# Reviewing a minibinder for a Halioxenophilus chorismate pyruvate-lyase family protein

The target is a chorismate pyruvate-lyase family protein from Halioxenophilus, or possibly one domain of it.

Target sequence: MKYLFDGQRGSIFVSNGYSEQPITSYAGTVIDLSKLSAWLRILLVTDGTVTKTLEAMFWEPIQIELVKQDYLSGPGGEELLERDVTLIGVNTGTQYAYARSYLNTNLMPDNLVAALKSGERGIGWLLRQMSTEQYRDIVEIGYSNTLAKRDVPAGYESAIFRTYCINVGGRRLMQISEHFPVDLYL

Starting binder, 69 residues: LTEDERYHDIDLAEKAIVLLRFNPSYDVPAFFRQNGATDDLRDYMADVDQGDAAALIARSKEYIARMLQ

Predicted complex (target, then binder):
Amino acid sequence: MKYLFDGQRGSIFVSNGYSEQPITSYAGTVIDLSKLSAWLRILLVTDGTVTKTLEAMFWEPIQIELVKQDYLSGPGGEELLERDVTLIGVNTGTQYAYARSYLNTNLMPDNLVAALKSGERGIGWLLRQMSTEQYRDIVEIGYSNTLAKRDVPAGYESAIFRTYCINVGGRRLMQISEHFPVDLYL
Amino acid sequence: LTEDERYHDIDLAEKAIVLLRFNPSYDVPAFFRQNGATDDLRDYMADVDQGDAAALIARSKEYIARMLQ
């Protein structure tokens, strides 16, 4: 039924890119990608790093700011690192995005984990340091509701998000949810 | 529910989705009990098959959506 990012040539048309075909969010909210700005469509479907895309869009360096970190224990002793950052324009101070990630640090070299936890490195940098081929799948696109009121600066009440997972060797390495305030990408 | 309890339950429902995406067999009822979920969340989630990860994820999303409105 669904033809997302893995049509024979990775097309987003037919099932959900340019059509009225929705991708369910939290509340069952329907997102019609054809109604979003081109900038938002690019951010939601790209396989590239959001940081470089934002630098090209807004023409300023993007830095990360660590908002919080915590561990979430999984069954069988897995520990997932919960890591929240904002993506901020270095010259303007503009908050372009908020990202919440869950990382299976048992699948990562300890020195790379330490670099992430210090707040000086992002997930894009980490993936470039790992020599293993990674597979990405987008699992959800929707309107952001949970982050805007408690844990994230004001302005995300009208945000749109994507959640994708990164897999290595058939194992789930991480889940990343990226939230974009709609008003910045009109 | 107080605002703190409401957002705590929302946070736990979100984390259950994450845990199920990493492990479809994750024991969500135990997670809720161990982390202080209110009866509101626990009762809402009890209506679906606890061995069905897709159903648990969908139910958690329904809960979050309702609690945010």

The target's site spans strands bearing Leu72, Leu80, Tyr102, Glu140 and Arg172 to Gln175, a loop at Pro75, and a partly helical stretch from Asn145 to Asp151. All structures and binding outcomes here are computed, not measured.

Each step makes one or two replacements in the template, the best binder so far.

## L19Q

Binder Leu19, in helix 1, rests against target Leu72. L19Q renders the binder far less sticky in the prediction. The variant cannot be placed reliably; a polar amide probably suits this hydrophobic contact poorly.

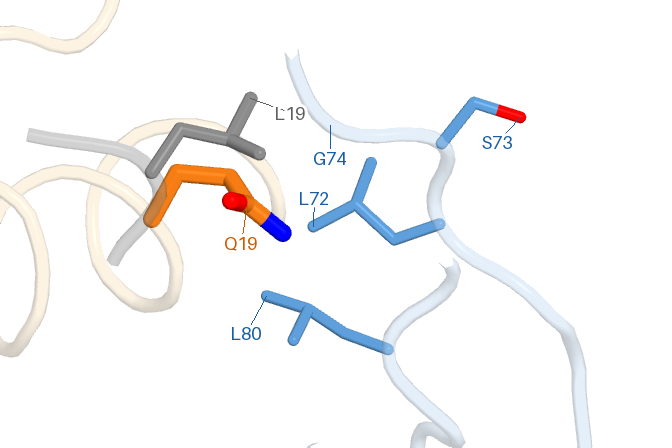
L19Q, overlaid on the template's pose near target Leu72 and Leu80, with the old side chain gray, the new orange and target residues blue. Dashes in these pictures mark polar contacts in a single prediction; a bond that most other predictions lack is treated as absent in the text.

## V18W and R21F

In helix 1, Val18 touches target Tyr102, while Arg21 forms a salt bridge with target Glu140 and hydrogen bonds with Gln175 and, through backbone, Arg172. Were the binder to take on V18W and R21F, the predicted result would be a large loss of binding. No dependable pose emerges. Crowding or lost polar contacts could be responsible.

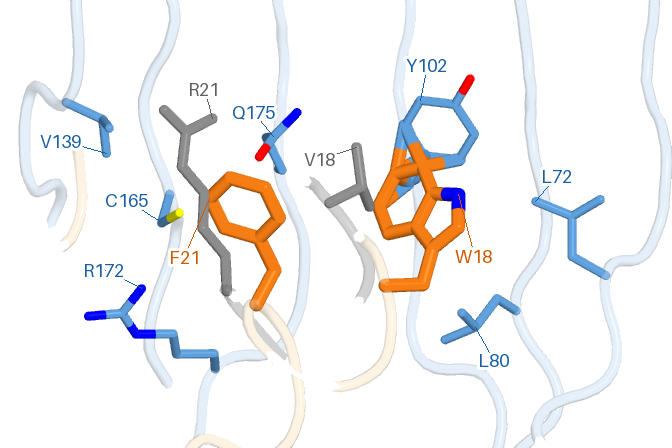
V18W and R21F near target Tyr102, Arg172 and Gln175.

## Y7F

Tyr7, early in helix 1, lies against target Lys149. The computed consequence of Y7F is greatly weakened binding, with no trustworthy pose. Only a hydroxyl is removed, and the template's contacts do not explain its importance.

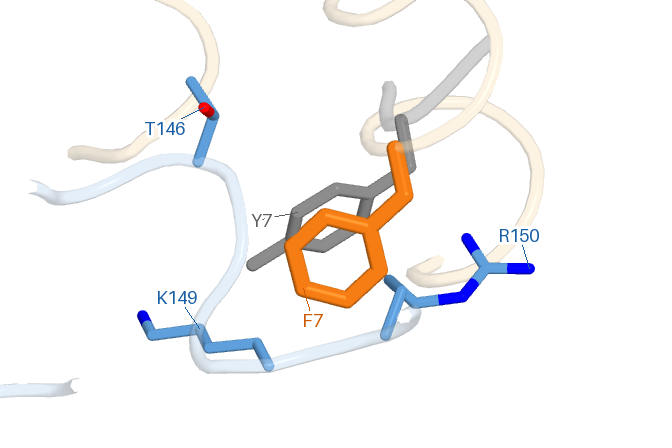
Y7F, overlaid on the template's pose beside target Lys149 and Arg150.

## R21Y and L68S

Arg21 pairs with target Glu140, and Leu68, in helix 4, touches target Asn145. All told, the R21Y/L68S variant is predicted to bind much more weakly. Its placement is uncertain. It gives up both a charge and a hydrophobic side chain, and either may matter.

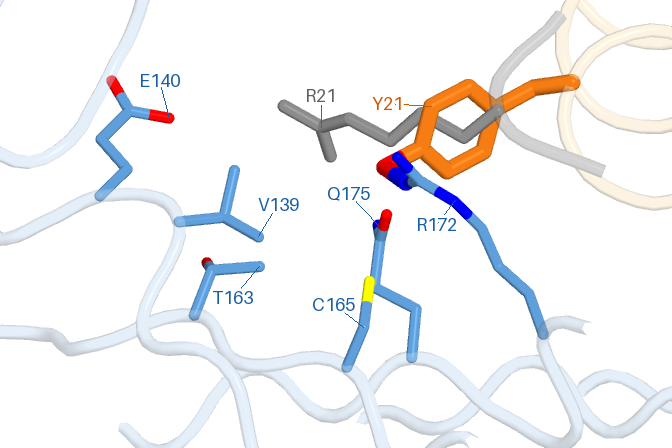
R21Y near target Glu140, Arg172 and Gln175.

## A58D

Ala58, in helix 4, makes no lasting contact with the target. Upon A58D, the modelled complex forms more readily, and this variant becomes the template.

Asp58 makes no lasting contact either. Elsewhere, binder Leu19 gains target Gly74, and Arg21 gains target Val139 but loses its hydrogen bond to Gln175. Binder Ile64 leaves target Tyr26. The benefit is presumably indirect.

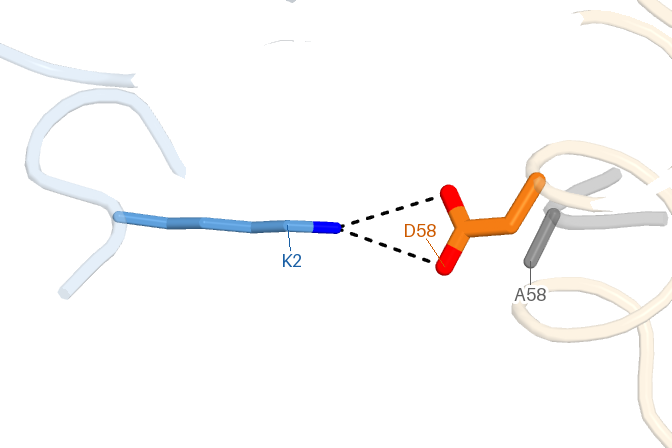
A58D with target Lys2.

## K61R

Lys61, in helix 4, lies against target Tyr26 and forms a salt bridge with Glu140. With K61R, predicted binding is essentially preserved, and the template stays. Arginine keeps both partners, suggesting that either long, positive side chain serves.

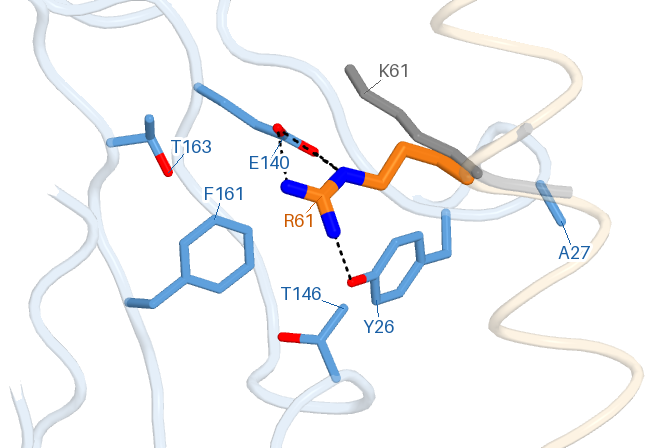
K61R near target Tyr26 and Glu140.

## K61T and I64Y

Lys61 pairs with target Glu140, while Ile64, a turn further along, touches target Thr146. K61T and I64Y render the modelled binder far less sticky.

Thr61 keeps only target Tyr26. Tyr64 meets target Tyr26, Leu147 and Ala148, hydrogen bonding to Asp151 and the Ala148 backbone. The binder shifts, and neither position 21 nor 61 now pairs with Glu140, a loss that may outweigh the added contacts.

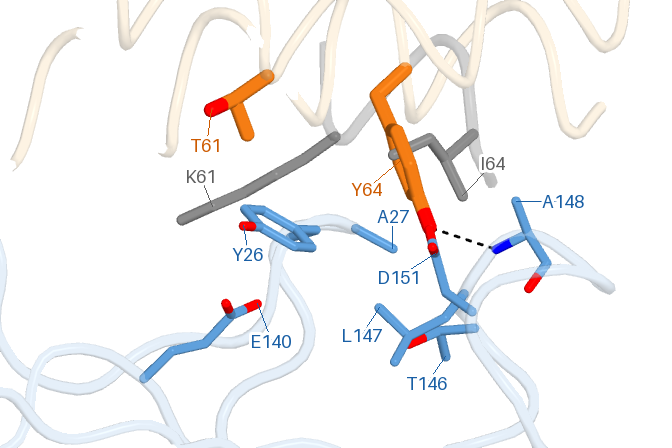
K61T and I64Y near target Glu140, Ala148 and Asp151.

## D4E and E14Q

In helix 1, Asp4 and Glu14 form salt bridges with target Arg150 and Arg100, respectively. Adopting D4E and E14Q would bring a predicted loss of binding. Glu4 finds no steady partner, and Gln14 only grazes target Leu147, Ala148 and Asp151. Losing both bridges may contribute, but the replacements cannot be judged separately.

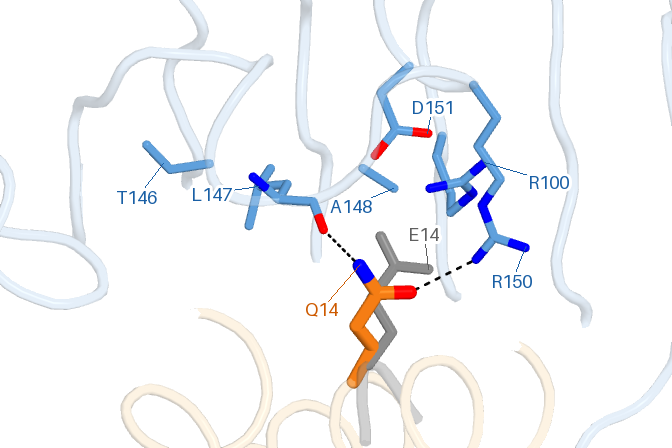
E14Q near target Arg100 and Asp151.

## R21Q and D58E

Arg21 contacts target Val139, Glu140, Arg172 and Gln175; Asp58 has no steady partner. The predicted consequence of R21Q and D58E is sharply weakened binding.

Gln21 merely brushes target Arg172 and Gln175, Glu58 stays unengaged, and the binder moves. The missing charge at 21 is a plausible cause, though position 58 can also affect the outcome.

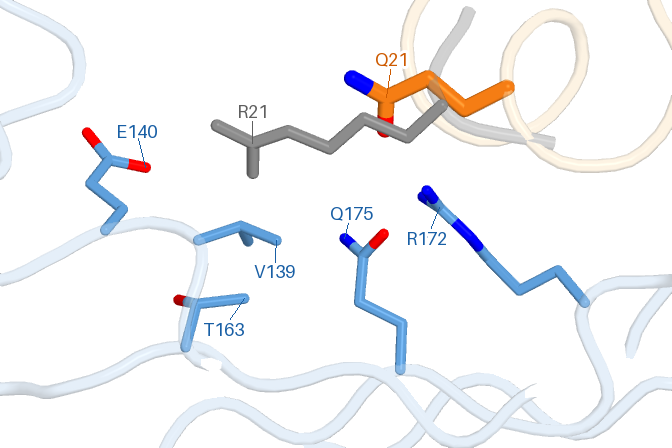
R21Q near target Val139, Glu140 and Gln175.

## H8N

His8, in helix 1, has no persistent target contact. Overall, the H8N variant is expected to bind more weakly. Asn8 scarcely reaches target Arg150, so contacts explain little; asparagine's poor helix-forming tendency is one possibility.

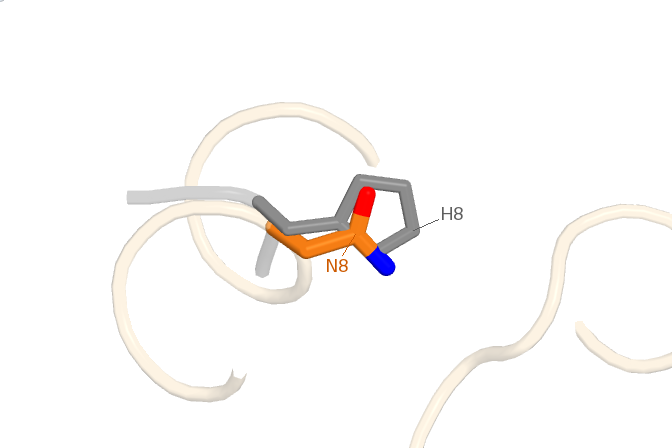
H8N, with no target residue close enough to draw.

## K61L

Lys61 contacts target Tyr26 and Glu140. Upon K61L, the modelled complex forms far less readily. Leucine touches Glu140 but cannot pair with its charge, and binder Asp11 and Glu14 now approach the like-charged target Asp151. Together with K61R, this suggests that position 61 needs a positive charge.

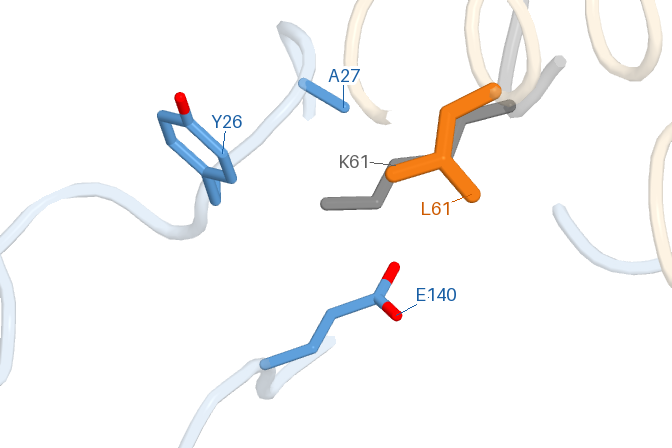
K61L near target Tyr26, Ala27 and Glu140.

## N23V and L68N

Asn23, in the loop after helix 1, touches target Pro75, and Leu68 now sits on target Thr146. With N23V and L68N, predicted binding is greatly diminished, and no reliable pose is found. Valine might strain the loop, or asparagine might pack poorly.

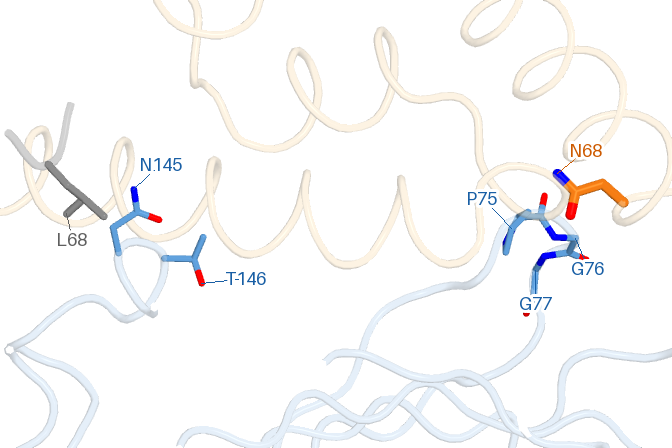
L68N, overlaid on the template's pose near target Asn145 and Thr146.

## V18I

Val18 rests on target Tyr102 and makes a backbone hydrogen bond with Gln175. V18I renders the binder much less sticky in the model. Ile18 retains Tyr102 but loses that bond, and binder Glu14 parts from target Arg100. This large effect from one added carbon suggests a tight space, consistent with the V18W variant.

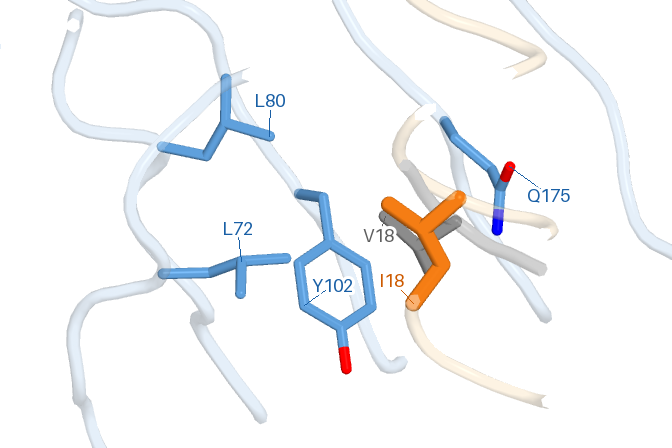
V18I among target Leu72, Leu80, Tyr102 and Gln175.

## L19W and Y26L

Leu19 touches target Leu72 and Gly74, and the binder's loop residue Tyr26 touches target Pro75. Taking on L19W and Y26L would mean a computed loss of binding.

Trp19 spreads over target residues 72 to 75 and 78 to 80, hydrogen bonding to the Ser73 backbone. Leu26 keeps Pro75, but binder Phe22 and Asn23 lose it. The larger ring may displace its neighbors, although neither replacement is tested alone.

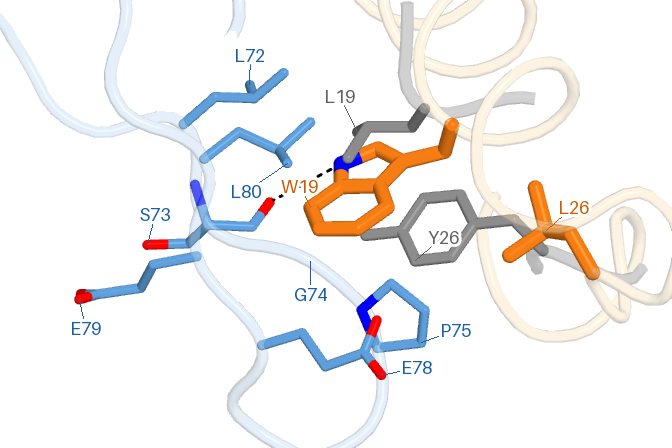
L19W and Y26L near target Leu72, Ser73 and Pro75.

## Y7E

Tyr7 now lies against target Ala148 and Arg150. The expected consequence of Y7E is weakened binding. Glu7 makes only a backbone hydrogen bond with Arg150, and binder Asp4 and Glu14 lose their salt bridges. Since phenylalanine also fares poorly, both tyrosine's ring and its hydroxyl may matter.

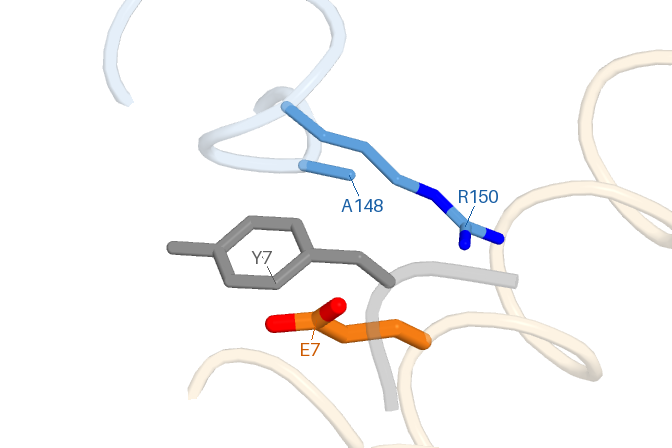
Y7E beside target Ala148 and Arg150.

## E14D and L68E

Glu14 pairs with target Arg100, and Leu68 touches target Thr146. All told, the E14D/L68E variant binds far more weakly in the prediction, without a credible pose. Aspartate's shorter reach or the new charge at 68 could be responsible.

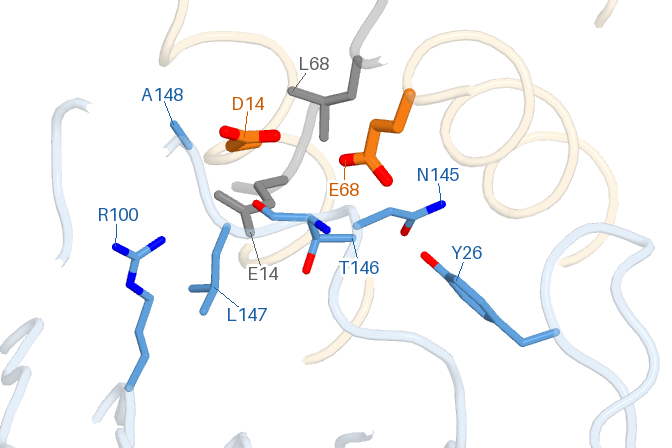
E14D and L68E, overlaid on the template's pose near target Arg100 and Thr146.

## F22Y and Y26I

Phe22, at the end of helix 1, nestles among target Pro75, Leu80, Tyr102, Arg172, Met174 and Gln175; binder Tyr26 also touches Pro75. Upon F22Y and Y26I, the modelled complex forms about as readily, and the template stays.

Tyr22 keeps much of the packing and adds backbone hydrogen bonds with target Tyr102 and Gln175. Ile26 touches target Pro75 and Glu78. Both replacements appear tolerated, though their effects could cancel.

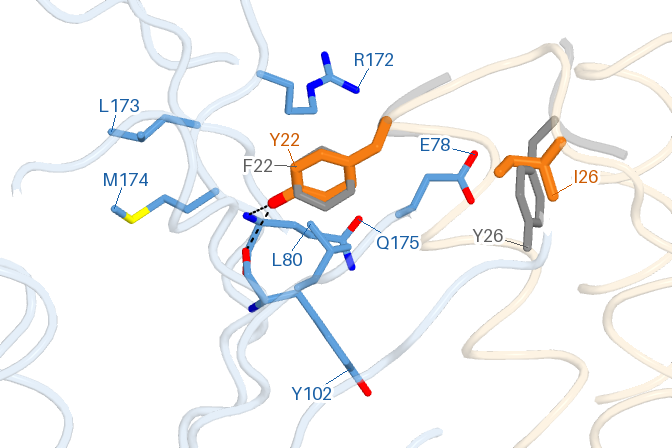
F22Y and Y26I near target Glu78, Leu80, Tyr102 and Met174.

## Y26V and K61R

Binder Tyr26 touches target Pro75, and Lys61 contacts target Tyr26 and Glu140. With Y26V and K61R, predicted binding is enhanced, and both are carried forward.

Val26 keeps Pro75, and Arg61 keeps the Glu140 salt bridge. Binder Tyr7 gains target Lys149, Val18 gains Leu72 and Arg21 regains its Gln175 hydrogen bond, although Glu14 loses target Arg100. Because K61R alone changes little, the gain probably comes from valine or the pairing. A smaller loop residue may let helix 1 settle better.

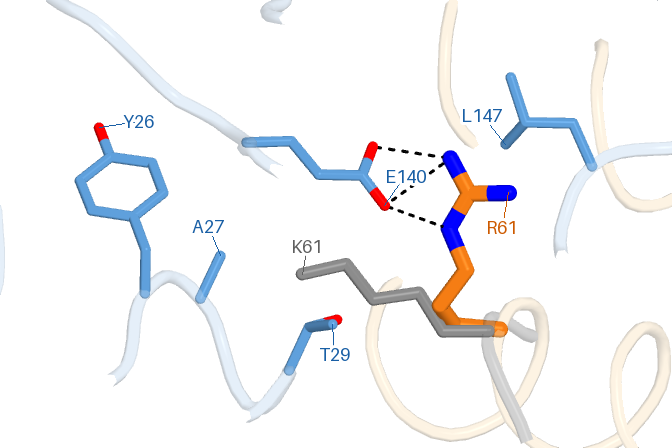
K61R near target Tyr26 and Glu140.

## What the target wants from a binder

The best design carries Y26V, A58D and K61R, and is predicted to bind far better than the start, with a confidently modelled interface.

Final binder: LTEDERYHDIDLAEKAIVLLRFNPSVDVPAFFRQNGATDDLRDYMADVDQGDAAALIDRSREYIARMLQ

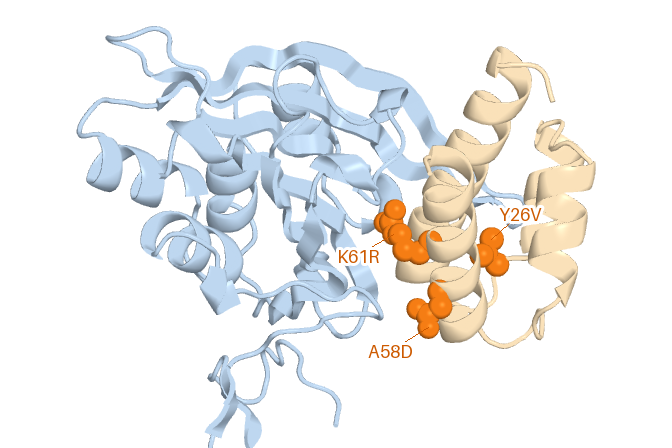
The final complex, with the target pale blue, the binder pale orange and the side chains that differ from the start as orange spheres.

The predictions favor a closely fitted hydrophobic face on helix 1: valine at 18 against target Leu72 and Tyr102, leucine at 19 against Leu72 and Gly74, and an aromatic ring at 22 among Leu80, Tyr102 and Met174. They also favor positive side chains at 21 and 61, both paired with target Glu140, although Arg21 is never replaced alone.

Toward the edges, they favor tyrosine at 7 beside target Lys149, and valine at 26 on Pro75 in the presence of Arg61. Asp58 and His8 are preferred despite lacking steady contacts. Leu68 on target Thr146 is the safer choice, though its polar replacements all come with a second change. The salt bridges from binder Asp4 and Glu14 appear dispensable, since the final design lacks both.

The predictions argue against extra bulk at 18, a polar residue at 19 and removing the charges that face target Glu140. Extra contacts from large aromatics at 19 or 64 are no assurance of better predicted binding.